# Shaping an antibody Fv against a ribonuclease P protein

Our target was the ribonuclease P protein component from Pseudomonadota: MVISKKIYHSSYSSIFFDDDSPDLKLKIVVKKKDYSLAVQRNKIKRWIREIFNKNLLNNGYVVVVRSGFLETGFKNISSDFQTALDNFVKGR

We started from this antibody Fv: VH: QVQLVESGGGLVKPGGSLRLSCAASGFTFSSYAMSWVRQAPGKGLEWVGRIRRKKEGSTTDYAAPVKGRFTFSRDDSKNTLYLQMSSLKTEDTALYYCTTELSLLEISPDSPDYWGQGTLVTVSS VL: DIQMTQSPSSLSASVGDRVTITCRASQSVYELLNWYQQKPGKAPKFLIYALSGPQGGVPSRFRGSGSGTDFTLTISSLQPEDFATYYCQQMFVLPYTFGQGTKVEIK

The site ran across a set of target strands, including F16, K27, V62 and V64, and the loops around them. The heavy chain faced an acidic stretch from D18 to D23, while the light chain met K5, K6 and R66.

Every structure and binding effect here was computed, and nothing was measured. Numbering is sequential along each chain. I'll label binder residues heavy or light, so unlabelled residues belong to the target.

## Round 1: heavy E to N at position 106, light E to N at 31, light Y to R at 96

After these mutations, the binder likely bound far more loosely, and it had no reliable pose. Heavy E106 had only grazed L24, but light E31 had formed a salt bridge with R66, and light Y96 a hydrogen bond with K5. Removing a charge pair while placing arginine near a lysine may explain the loss.

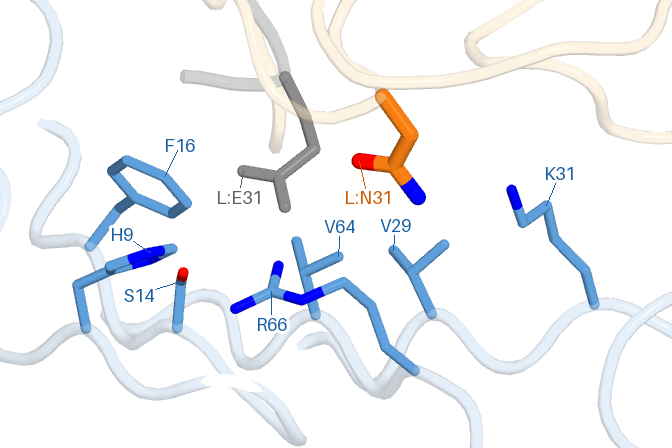
Light E to N at position 31 is shown near target S14, V64 and R66, with the old side chain gray, the new one orange and the target blue. In every panel, a dashed line is a polar contact in that particular model; the text counts only contacts that most of the models share.

## Round 2: heavy E to K at position 56, light V to W at 93

The bottom line on this pair was much poorer predicted binding. Heavy 56 went from brushing D20 to packing against it and hydrogen bonding to the D19 backbone, while light 93 lost its faint touch on I3. Heavy R52 gained a salt bridge to D19, but heavy R53 lost one to D23. Those trades don't explain so large a drop.

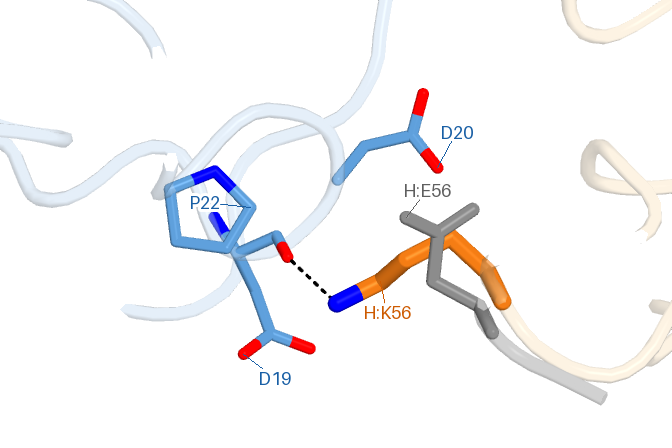
Heavy E to K at position 56 is shown with target D19, D20 and P22.

## Round 3: heavy S to T at position 103, heavy L to H at 105, light L to M at 51

What happened to predicted binding here was that it went up, so we carried all three forward. Heavy L105, in CDR-H3, had packed against L24, G60 and V62. Histidine kept those contacts and added hydrogen bonds to D18 and the backbones of L24, K25 and Y61, while its own backbone bonded to D18 and K27. A ring with polar nitrogens plausibly suits a pocket that is part greasy, part polar.

Heavy T103 kept serine's contacts with D20 and S21, and light M51 settled against V64, which leucine had only skimmed. Heavy R53 lost its bridge to D23. We can't divide the credit among the three.

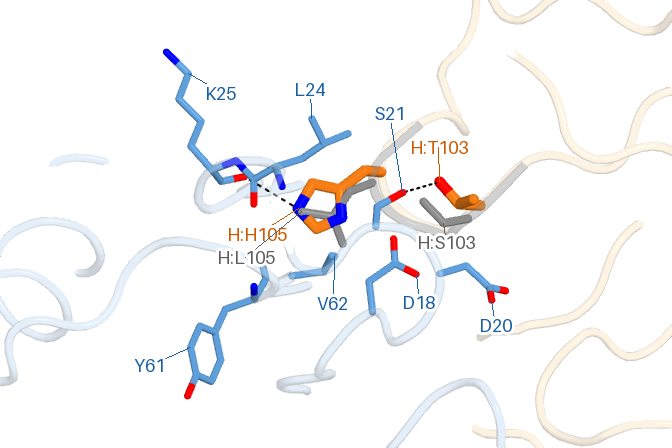
Heavy L to H at position 105 and S to T at 103 are shown with target D18, D20, S21, L24 and V62.

## Round 4: heavy T to S at position 103, light Y to S at 30, light E to A at 31

Compared with the best design so far, this binder showed a large predicted loss of affinity, with no dependable pose. Light Y30 had lain against K6, H9 and F16, and light E31 had engaged S14, V64 and R66. Serine at heavy 103 had already made threonine's contacts, so I suspect the loss of the ring and the charge in CDR-L1.

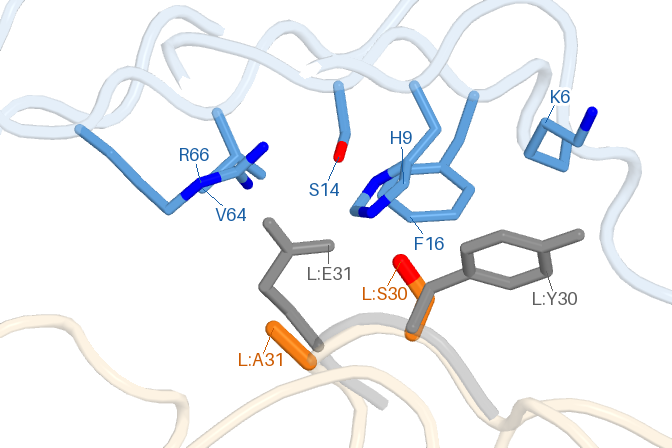
Light Y to S at position 30 and E to A at 31 are laid onto the earlier pose, near target K6, H9, F16 and R66.

## Round 5: heavy R to K at positions 50 and 52

Now, when it came to these lysines, predicted binding got worse. Both kept the arginines' salt bridges to D20, but heavy 52 lost its hydrogen bond to the D19 backbone. Charge alone was apparently not enough, perhaps because arginine's broad tip can serve several partners at once.

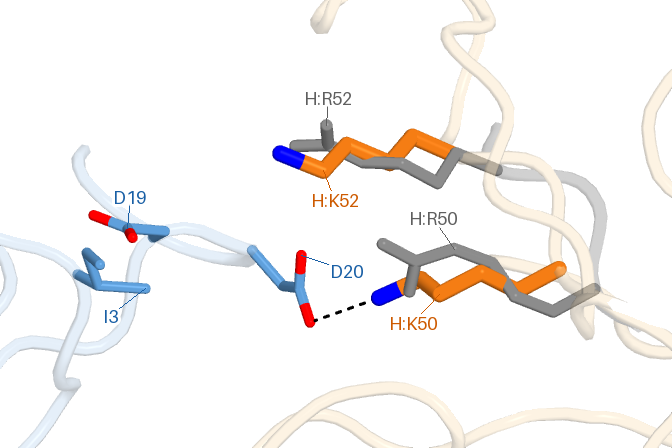
Heavy R to K at positions 50 and 52 is shown with target D19 and D20.

## Round 6: light L to H at position 32, light M to L at 51

Engineered into the best design so far, these mutations greatly loosened predicted binding and left the pose uncertain. Light L32 had rested on F16, and light M51 on V64. The starting design had bound in the model with leucine at light 51, so the likelier problem was polar histidine against F16.

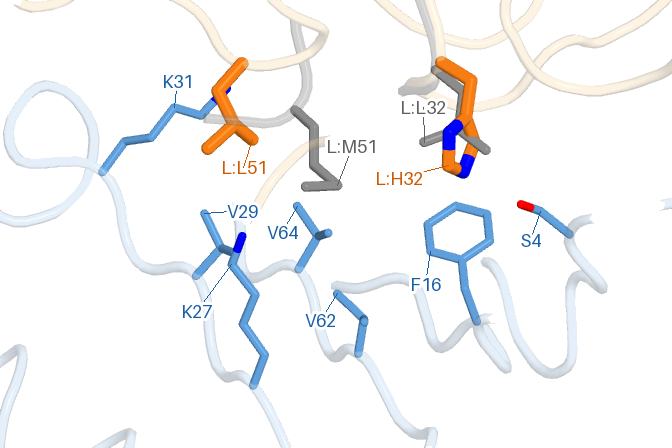
Light L to H at position 32 and M to L at 51 are laid onto the earlier pose, near target F16, V62 and V64.

## Round 7: heavy R to G at position 52, light G to F at 53

After this pair, the binder likely bound much more weakly, and no convincing pose emerged. Glycine could not replace the bonds from heavy R52 to D19 and D20. Light G53 had barely reached K31, and a bulky ring there may have added crowding.

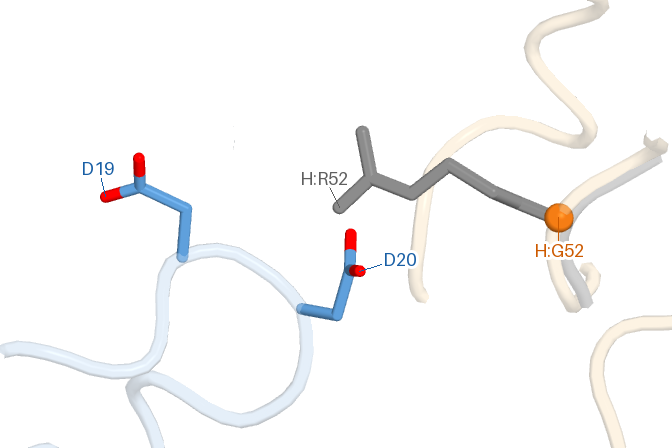
Heavy R to G at position 52 is laid onto the earlier pose, beside target D19 and D20.

## Round 8: heavy K to H at position 55, light Y to W at 96

The bottom line here was poorer predicted binding. Heavy K55 had formed a salt bridge with D23, whereas histidine, shorter and mostly neutral, made no lasting contact. Neither did tryptophan at light 96, though tyrosine had by then only brushed I3 and D20. The lost bridge seems the simpler explanation.

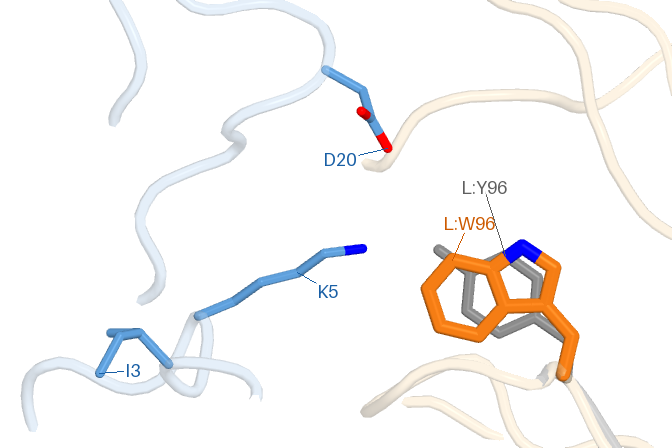
Light Y to W at position 96 is shown with target I3, K5 and D20.

## Round 9: heavy L to H at position 104, light E to D at 31, light S to A at 52

Predicted binding went down sharply with these three, and the pose could not be trusted. Heavy L104 had packed on F16 and D18, so histidine again brought polarity to F16. Aspartate at light 31 may also have been too short to reach R66. Light S52 had only skimmed V29 and K31.

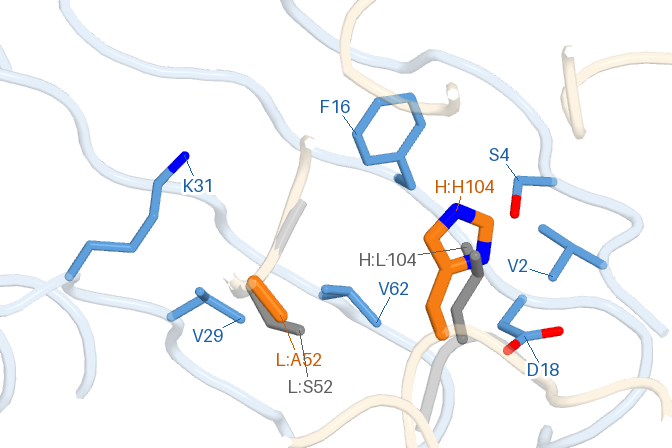
Heavy L to H at position 104 and light S to A at 52 are shown with target F16, D18, V29 and K31.

## Round 10: heavy A to I at position 33, heavy E to N at 56

Compared with the best design so far, this binder showed a predicted gain in affinity, and we kept both mutations. Heavy A33, in CDR-H1, had made no steady contact, but the larger isoleucine packed against D20. Heavy 56 still just grazed D20, now without a negative charge, so better packing, less repulsion or both may have helped. Heavy T103 also gained a hydrogen bond to D18, although heavy E101 now sat close to the like-charged D20.

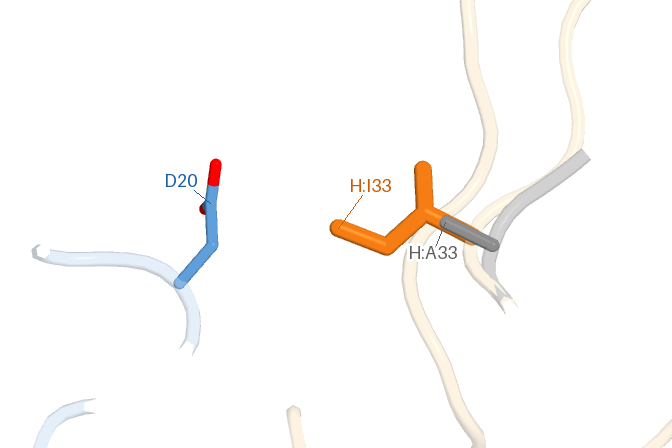
Heavy A to I at position 33 is shown beside target D20.

## Round 11: heavy T to H at position 103, heavy E to N at 106, light M to D at 51

When it came to this trio, predicted binding got far worse. Heavy H103 lost threonine's hydrogen bonds to D18 and S21, while heavy 106 still hardly touched K27. Light D51 traded packing on V64 for salt bridges to K31 and K33. Those evidently did not compensate, perhaps because backbone bonds from heavy L104 to D18 and light A50 to K31 also disappeared.

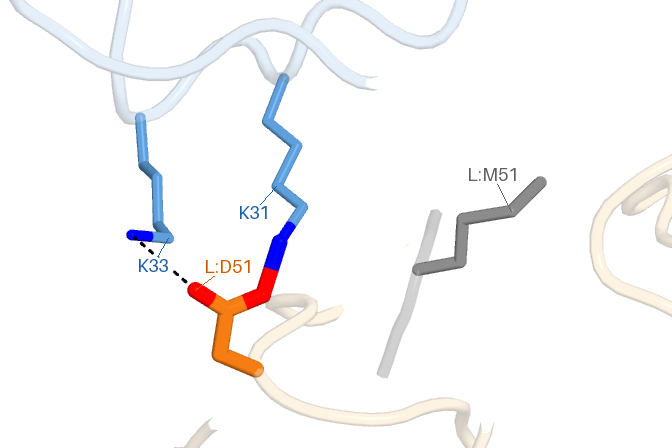
Light M to D at position 51 is shown with target K31 and K33, the old binder laid onto the new pose.

## Round 12: heavy T to R at position 103, heavy E to D at 106

Built into the best design so far, these mutations markedly loosened predicted binding. Heavy R103 kept the contacts with D20 and S21, but lost D18 and formed no salt bridge. Heavy 106 stayed at the fringe of K27. Nearby, heavy L104 lost its bond to K27, and heavy H105 its bond to L24. Together with round 11, this suggested that bulk at heavy 103 disturbs the loop, though heavy 106 changed both times.

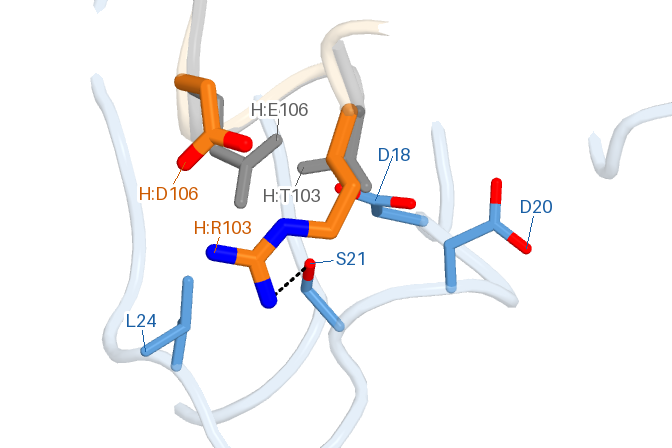
Heavy T to R at position 103 and E to D at 106 are shown with target D18, D20, S21 and L24.

## Round 13: light Y to Q at position 30, light M to W at 91

After these two, the binder likely bound far less tightly. Light Q30 still reached K6 but lost H9 and F16, while light W91 preserved methionine's backbone bond to K5. Light E31 also let go of S14 and V64, and light F92 of K5. Tyrosine's flat ring may have steadied this whole edge.

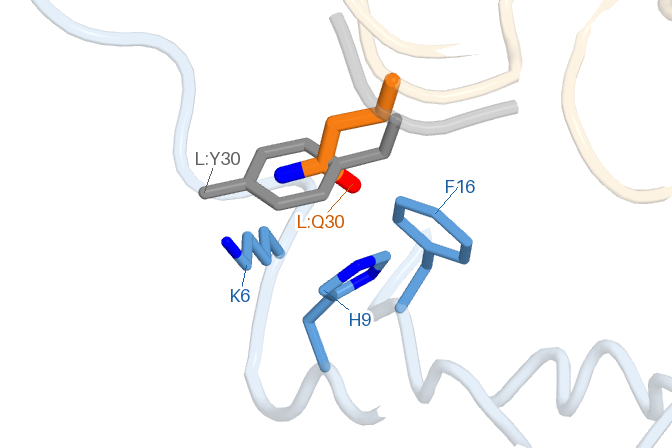
Light Y to Q at position 30 is shown with target K6, H9 and F16.

## Round 14: heavy R to E at position 52, light E to D at 31

The bottom line was much poorer predicted binding, in a different pose. Heavy 52 left D19 and D20 for a hydrogen bond to S11, and light 31 left S14, V64 and R66 for a salt bridge with K6. Reversing a charge beside two aspartates probably helped push the binder elsewhere.

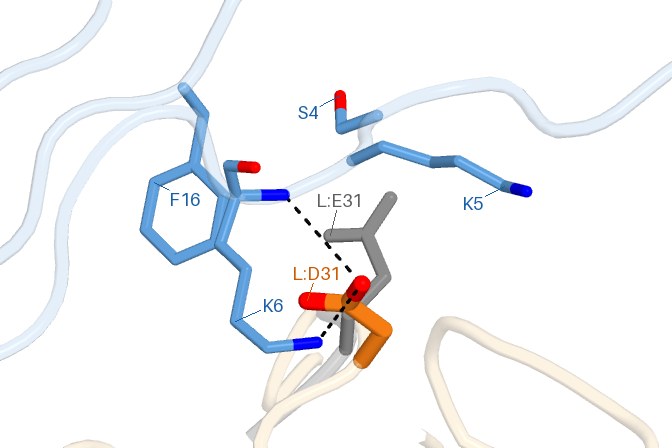
Light E to D at position 31 is shown with target K5, K6 and F16, the old binder laid onto the new pose.

## Round 15: heavy D to Q at position 113, light F to E at 92

Predicted binding went up with this pair, and we kept both. Light F92, in CDR-L3, had packed on K5 and K6. Glutamate instead packed against S4 and hydrogen bonded to it, with further backbone bonds involving K5. An acid plausibly suits this polar, lysine-rich loop, although no salt bridge appeared. Heavy L104 and light L32 also gained packing on K5. Heavy 113 had no steady contact before or after, but an indirect contribution remains possible.

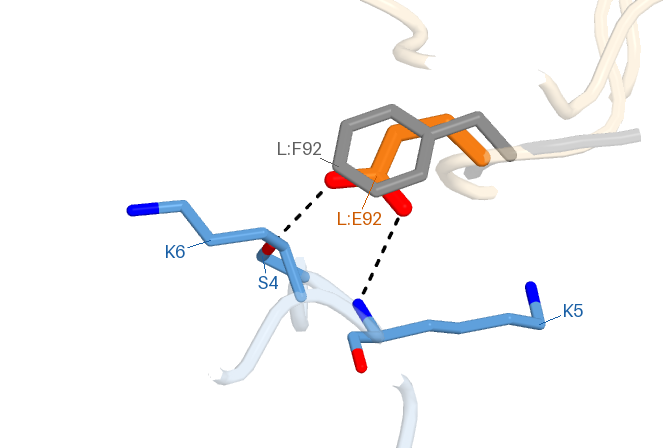
Light F to E at position 92 is shown with target S4, K5 and K6.

## What this target wants from a binder

The best design overall combined rounds 3, 10 and 15: VH: QVQLVESGGGLVKPGGSLRLSCAASGFTFSSYIMSWVRQAPGKGLEWVGRIRRKKNGSTTDYAAPVKGRFTFSRDDSKNTLYLQMSSLKTEDTALYYCTTELTLHEISPDSPQYWGQGTLVTVSS VL: DIQMTQSPSSLSASVGDRVTITCRASQSVYELLNWYQQKPGKAPKFLIYAMSGPQGGVPSRFRGSGSGTDFTLTISSLQPEDFATYYCQQMEVLPYTFGQGTKVEIK

It was predicted to bind far better than the starting Fv, with a confidently modelled interface.

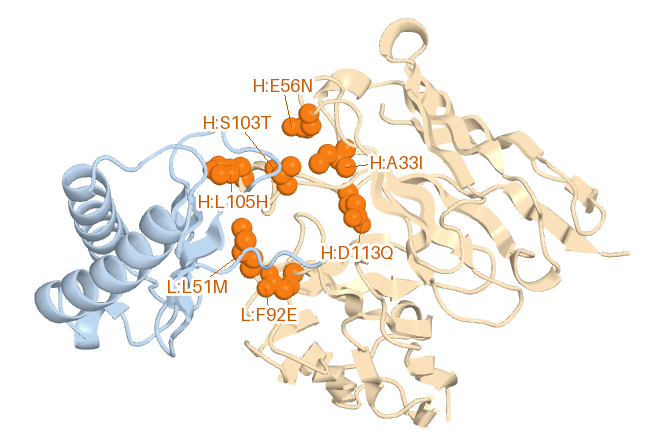
The final complex is shown with the target pale blue, the binder pale orange and the side chains that differ from the start as orange spheres.

Because mutations came in groups, each single preference is an inference. At the acidic loop, the predictions favored arginines at heavy 50 and 52 for D20, lysine at heavy 55 for D23, and isoleucine at heavy 33 with neutral asparagine at heavy 56. In CDR-H3, they favored small, polar threonine at heavy 103, leucine at heavy 104 against F16, and histidine at heavy 105 for both packing and hydrogen bonds.

On the light chain, they favored tyrosine at 30 and leucine at 32 over F16, a full-length glutamate at 31 for R66, methionine at 51 on V62 and V64, and glutamate at 92 beside S4 and K5.

They argued against polar replacements facing F16, bulk at heavy 103, any change to heavy R52 or light E31, and buying new salt bridges at the cost of existing packing and backbone bonds.